# Mutating a nanobody against a single-stranded DNA-specific exonuclease

The target is a single-stranded DNA-specific exonuclease from Gammaproteobacteria.

Target sequence: MLARGGQMFPEPLFDGHFRLLQQRLVGERHLKVMVEPVGGGPLLDGIAFNVDTALWPDNGVREVQLAYKLDINEFRGNRSLQIIIDNIWPI

Starting nanobody, numbered sequentially along the chain: QVQLVESGGGLVQTGGSLRLSCAASGRTSDINSMGWFRQAPGKEREFVSSIFLDDGNTFYANSVKGRFTISRDNAKNTVYLQMNSLKAEDTAVYYCAAWNFDYGGIGPGLSEAYWGQGTQVTVSS

The predicted pose of the binder on its target:
Amino acid sequence: MLARGGQMFPEPLFDGHFRLLQQRLVGERHLKVMVEPVGGGPLLDGIAFNVDTALWPDNGVREVQLAYKLDINEFRGNRSLQIIIDNIWPI
Amino acid sequence: QVQLVESGGGLVQTGGSLRLSCAASGRTSDINSMGWFRQAPGKEREFVSSIFLDDGNTFYANSVKGRFTISRDNAKNTVYLQMNSLKAEDTAVYYCAAWNFDYGGIGPGLSEAYWGQGTQVTVSS
């Protein structure tokens, strides 16, 4: 459980099926991805922290199931939606 | 700003081949990835293929794997999509896109891409 502003709030956790458009390790242990929701939707940038680097990256994986949280990122004055991936499974 | 110009679309019979090209110009140092998406009438746009411009690593949608090949010519800032064994289901407007996979810190910052205007591919029997 996470607390914010002195109160306990459960962070929303989402679950979904995505096409894996790109993947690459950053910082040695973190998997940065670009994904597209199956069935349509915007392209999403995401990061999975502390992945098992014996398993990821895997260029043979084309679709994944994700458990994730939403995050608002700012870069060069632009705000965009990105995802923080709690769990990633190849399909 | 990055400008993308697609070419190579057209009409072809099933089983045929086409080669699409996408030339990038402008501030091409702002991008490190390019790829192809397609949209048929009444359908959502779907991913086809992408390539990292630095190491050439490629990614394909399941629907096109084994039939389509993405490649790059970095000296010309151009990517190609070789489309073989074309099927009626491949009929769509094909869009080139370019982006920087690495923008932002640990988390990717922006999912915005630069987009071309599209080139029509029509596969008929």
């Amino acid at each position: 459980m996470l607390a914010r502003g002195g109160q306990m709030f459960p962070e929303p956790l989402f679950d979904g099926h995505f096409r894996l458009l790109q993947q690459r390790l950053v910082g040695e242990r973190h998997l940065k991805v670009m994904v597209e929701p199956v069935g349509g939707g915007p392209l999403l940038d995401g990061i999975a922290f502390n992945v098992d680097t014996a398993l990821w990256p895997d260029n043979g994986v084309r679709e994944v199931q994700l458990a994730y949280k939403l995050d608002i990122n700012e870069f060069r004055g632009n705000r965009s939606l990105q995802i923080i991936i709690d769990n990633i499974w190849p399909i | 700003q990055v400008q993308l110009v697609e070419s190579g679309g057209g009409l072809v019979q099933t089983g045929g081949s086409l080669r699409l090209s996408c030339a990038a110009s402008g501030r091409t140092s702002d991008i490190n990835s390019m790829g192809w998406f397609r949209q048929a009438p009444g359908k959502e746009r779907e991913f086809v293929s992408s390539i990292f411009l630095d190491d050439g690593n490629t990614f394909y949608a399941n629907s096109v794997k084994g039939r389509f090949t993405i490649s790059r010519d970095n000296a010309k800032n151009t990517v190609y999509l070789q489309m073989n064994s074309l099927k009626a289901e491949d009929t769509a407007v094909y869009y080139c896109a370019a982006w920087n996979f690495d923008y932002g810190g640990i988390g990717p910052g922006l999912s915005e891409a630069y987009w071309g205007q599209g080139t029509q591919v029509t596969v008929s029997s």

All structures and binding outcomes here are computed predictions, not measurements.

## Round 1: G104P

The starting nanobody is the first template. Its Gly104, in CDR3, only grazes target Lys32. With G104P, the binder is expected to bind more tightly.

Proline just brushes target Lys32 and Asn73, so the benefit may come from its ring stiffening the loop. G104P joins the template.

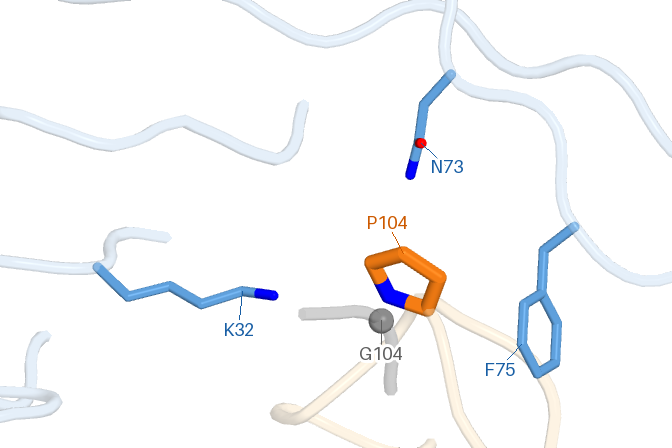
G104P, with the old residue in gray, the new one in orange, and target Lys32, Asn73 and Phe75 in blue. The close-ups each come from a single predicted structure, whose polar contacts are dashed; the text counts only contacts that most of the models share.

## Round 2: D55E/F101Y

Asp55 in CDR2 forms a salt bridge with target Arg24, while Phe101 in CDR3 lies across target strand segments Gln22–Arg24 and Lys32–Met34. Taken as a pair, D55E/F101Y appears to strongly disfavor binding in the model.

No reliable pose emerges. Either larger side chain could crowd the interface, and the template is kept.

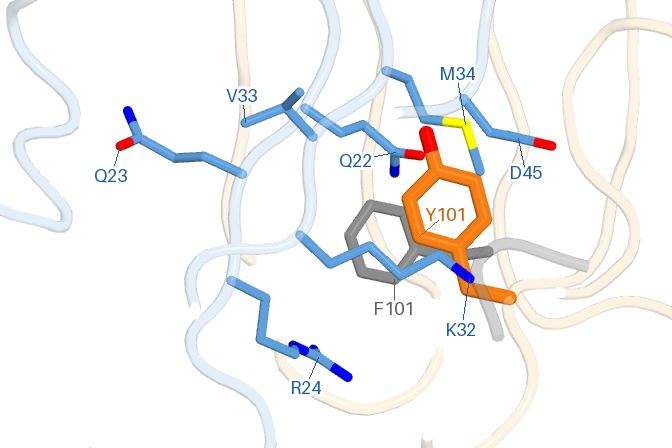
F101Y laid onto the earlier pose, near target Gln22–Arg24 and Lys32–Met34.

## Round 3: F52Y

Phe52 in CDR2 rests against target Gln22, Gln23 and Arg24. When it comes to F52Y, predicted binding gets much worse.

The variant cannot be placed with confidence. Tyrosine adds only a hydroxyl, which suggests that the site lacks room or a partner for it.

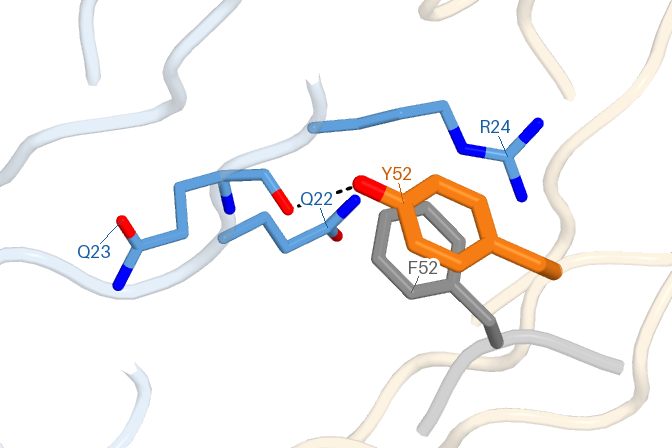
F52Y beside target Gln22, Gln23 and Arg24.

## Round 4: S50R

Ser50 in CDR2 hydrogen-bonds to the backbone of target Leu21. In silico, S50R should sharply lower affinity.

No convincing complex forms, probably because a long, charged arginine cannot fit where serine approaches the target's main chain.

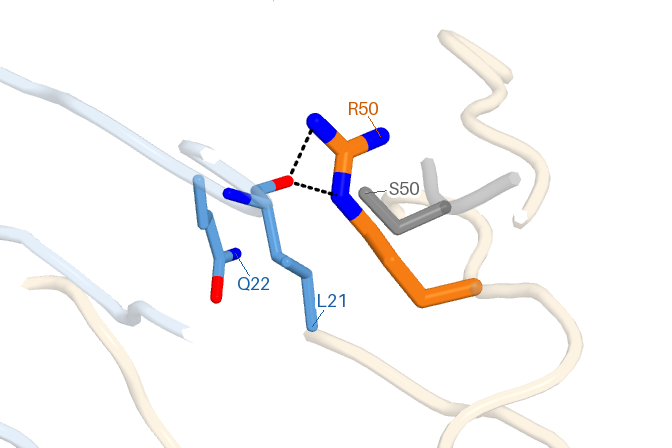
S50R beside target Leu21 and Gln22.

## Round 5: S33N/L110F

Ser33 in CDR1 hydrogen-bonds to target Gln22, and Leu110 in CDR3 sits against target Met34 and Leu43. The prediction for S33N/L110F: a roughly neutral change.

Asn33 hardly reaches Gln22, while Phe110 keeps the hydrophobic contacts and adds a backbone hydrogen bond to target Asp45. The pose shifts, and binder Ser50 switches from target Leu21 to Gln22. Gains and losses may cancel, and neither mutation is kept.

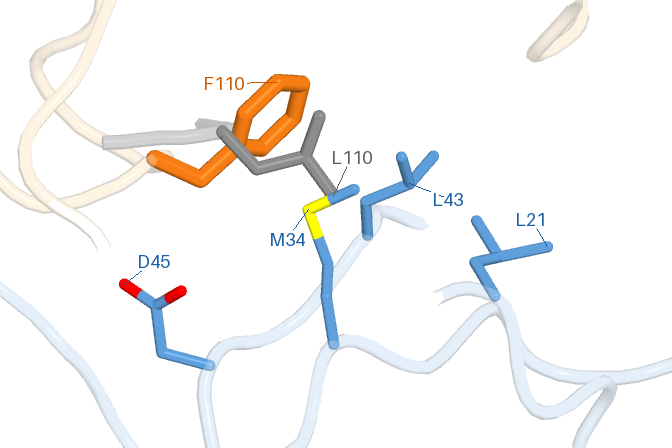
L110F among target Leu21, Met34, Leu43 and Asp45.

## Round 6: S33Q

Binder Ser33, the partner of target Gln22, now changes alone. With S33Q, the binder is expected to bind far less tightly.

There is no trustworthy pose to inspect. Asparagine already loses the hydrogen bond, and the longer glutamine may be too big to accommodate.

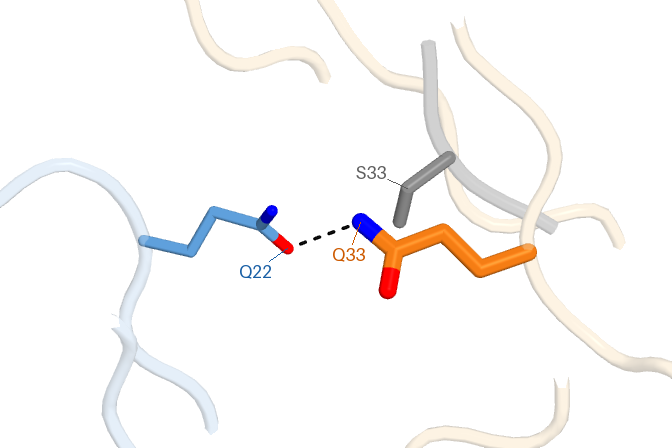
S33Q next to target Gln22.

## Round 7: F52D

The template's Phe52 ring covers target Gln22 through Arg24. Taken on its own, F52D appears to weaken predicted binding greatly.

In a shifted pose, binder Asp52 and Asp102 form salt bridges with target Arg24, while binder Asp55 loses its own. The new charge pairs seem a poor substitute for aromatic packing.

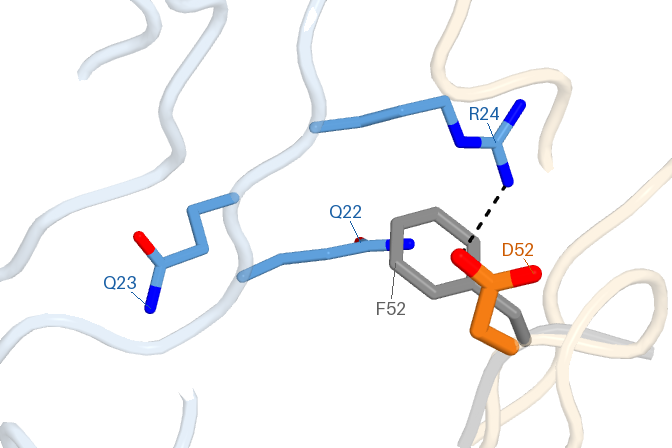
F52D with target Gln22, Gln23 and Arg24.

## Round 8: F52N

The same ring over target Gln22–Arg24 gives way to a neutral amide. When it comes to F52N, modelled binding gets much worse.

Asn52 only skims Gln22 and Arg24, the pose moves, and binder Asp55 again loses its salt bridge. Together, the tyrosine, aspartate and asparagine results suggest that this position needs a snug, nonpolar side chain.

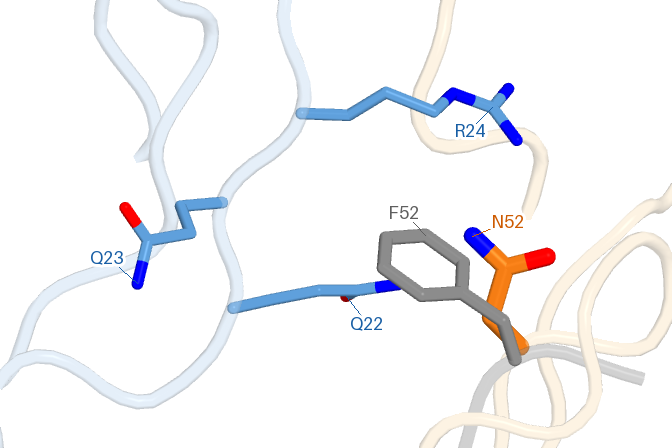
F52N with target Gln22, Gln23 and Arg24.

## Round 9: P104D

Binder Pro104 lightly touches target Lys32 and Asn73. In silico, P104D should lower affinity.

Asp104 finds no lasting contact, the pose shifts, and neighboring Tyr103 loses its backbone hydrogen bond to target Lys32. Proline outperforms both glycine and aspartate, consistent with a role in shaping the loop, and it stays.

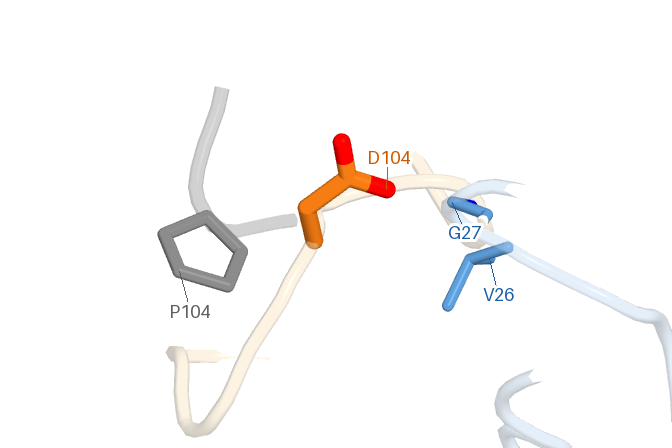
P104D near target Val26 and Gly27, with the old binder laid onto the new pose.

## Round 10: E112Q

Glu112 in CDR3 has no stable contact with the target. The prediction for E112Q: an improvement.

Gln112 rests against target Asn78. Binder Tyr103 and Pro108 gain packing against target Phe75 and Pro42, respectively, and binder Gly109 forms a main-chain hydrogen bond with target Leu43. Removing the charge may let CDR3 settle closer. The template becomes G104P/E112Q.

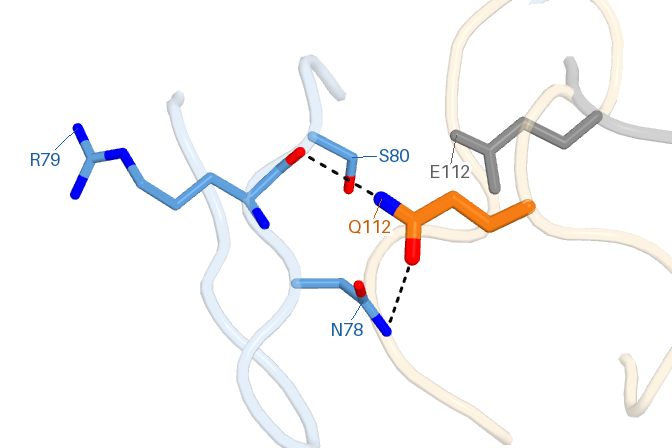
E112Q beside target Asn78, Arg79 and Ser80.

## Round 11: F59Y/G105W

Phe59 in CDR2 lies against target Leu21 and Gln22. In CDR3, the Gly105 backbone hydrogen-bonds to target Asp45, Ser80 and Gln82. Taken together, F59Y/G105W appears to strongly disfavor binding in the model.

Tyr59 retains the packing and adds a hydrogen bond to target Asn59. Trp105 trades glycine's partners for target Val26, His30 and Lys32, and the recently gained contacts of binder Pro108 and Gly109 vanish. The bulky indole probably reroutes CDR3, although neither mutation is tested alone.

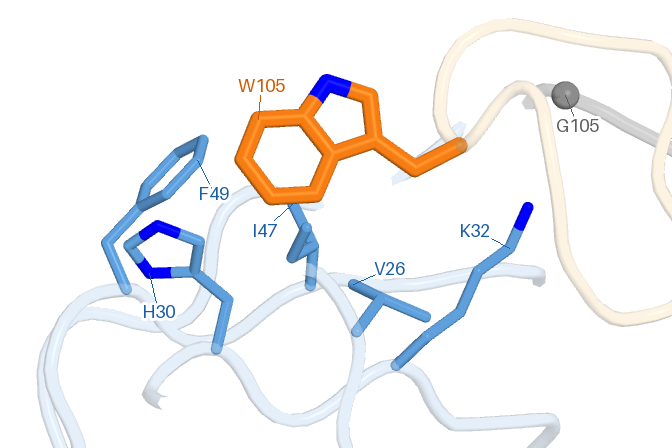
G105W near target Val26, His30 and Lys32, with the old binder laid onto the new pose.

## Round 12: F59N/W99F

Binder Phe59 contacts target Leu21 and Gln22. Trp99 in CDR3 hydrogen-bonds to that same glutamine and leans on both it and target Met34. When it comes to F59N/W99F, predicted binding gets far worse.

The binder's new Asn59 still touches Leu21 and Gln22, but Phe99 keeps only the Gln22 packing. Losing the donor at 99, the ring at 59, or both could be responsible.

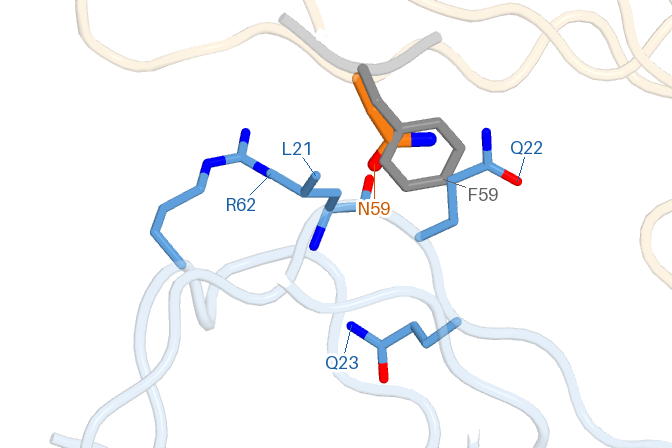
F59N among target Leu21, Gln22, Gln23 and Arg62.

## Round 13: W99Y/L110M

Binder Trp99 engages target Gln22 and Met34, while binder Leu110 touches target Met34 and Leu43. With W99Y/L110M, the binder is expected to bind much more tightly.

Tyr99 preserves the hydrogen bond and packing with Gln22, and Met110 rests on Met34. Elsewhere, binder Asp30 gains a salt bridge to target Arg76, and binder Ser50 and the Tyr60 backbone hydrogen-bond to target Gln22 and Arg62, respectively. A smaller polar ring and a flexible methionine may seat the whole nanobody better, though their contributions cannot be separated. Both join the template.

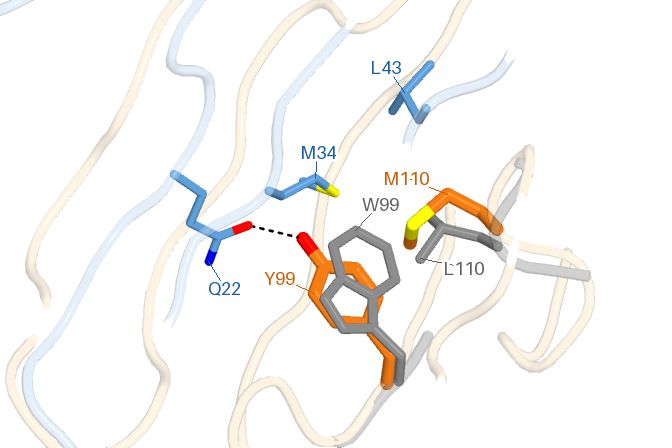
W99Y/L110M with target Gln22, Met34 and Leu43.

## Round 14: Y99Q/F101L

Binder Tyr99 holds target Gln22. Nearby Phe101 covers target Gln22–Arg24, Lys32 and Val33, with a backbone hydrogen bond to Lys32. Taken as a pair, Y99Q/F101L appears to disfavor binding in the model.

Gln99 makes no persistent contact, and Leu101 retains only the Arg24 packing and backbone bond. The pose shifts, breaking the salt bridges of binder Asp30 and Asp55. One or both rings probably help anchor the nanobody on these strands.

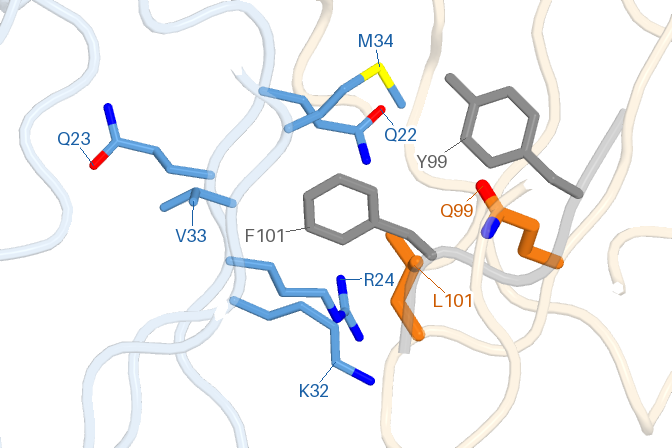
Y99Q/F101L against target Gln22–Arg24 and Lys32–Met34.

## Round 15: F101Y

Binder Phe101, spanning target Gln22–Arg24, Lys32 and Val33, now changes alone. In silico, F101Y should greatly lower affinity.

Tyr101 hydrogen-bonds to the backbone of target Val33 and Met34 but leaves Gln23 and Arg24. The pose moves, and binder Tyr103 loses its hold on target Lys32 and Arg76. Satisfying the hydroxyl seems to pull the ring out of place, which may also contribute to the result of round 2.

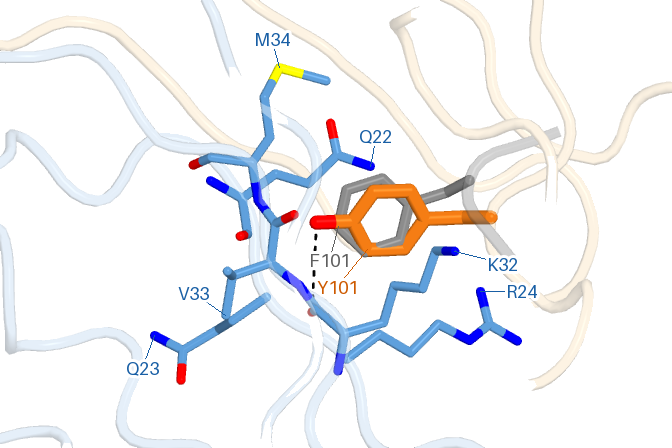
F101Y against target Gln22–Arg24 and Lys32–Met34.

## Round 16: Y99W/G109S

Binder Tyr99 packs against and hydrogen-bonds to target Gln22, and binder Gly109 pairs backbone to backbone with target Leu43. The prediction for Y99W/G109S: a large setback.

Trp99 keeps Gln22 and regains target Met34, but Ser109 disengages, and binder Asp30 loses target Arg76. Tryptophan may undo part of round 13's gain, or serine may disturb a turn suited to glycine. The template is unchanged.

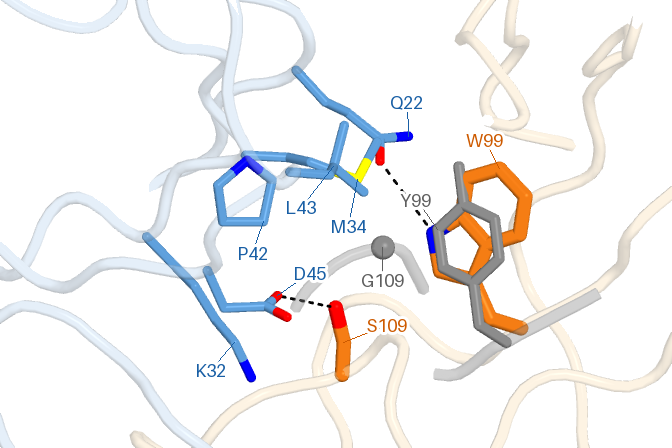
Y99W/G109S near target Gln22, Met34, Pro42 and Leu43.

## What this target wants from a binder

The best design carries W99Y/G104P/L110M/E112Q. Its interface is modelled with confidence, and it is predicted to bind far better than the starting nanobody.

Final sequence: QVQLVESGGGLVQTGGSLRLSCAASGRTSDINSMGWFRQAPGKEREFVSSIFLDDGNTFYANSVKGRFTISRDNAKNTVYLQMNSLKAEDTAVYYCAAYNFDYPGIGPGMSQAYWGQGTQVTVSS

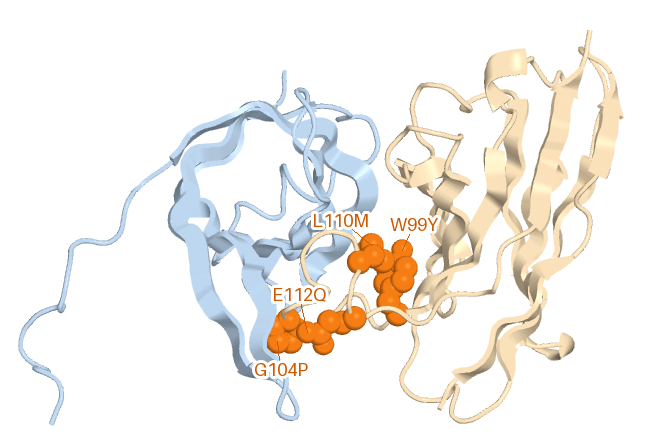
The final complex, with the target in pale blue, the binder in pale orange and the W99Y/G104P/L110M/E112Q side chains as orange spheres.

The predictions favor nonpolar rings over the target strands around Gln22 and Lys32, especially binder Phe52 and Phe101, with Phe59 alongside. Target Gln22 is best served by small serines at binder positions 33 and 50 and a hydrogen-bonding aromatic at 99, preferably tyrosine combined with Met110. Binder Asp54 and Asp55 pair with target Arg24, and binder Asp30 with target Arg76.

In CDR3, they favor proline at 104, neutral glutamine at 112, and probably the glycines at 105 and 109, whose backbones bond to the target. They disfavor hydroxyls on Phe52 or Phe101, small polar residues at 52, and long side chains at 33 or 50. Here, a new hydrogen bond or salt bridge is unlikely to help if it displaces a well-seated ring.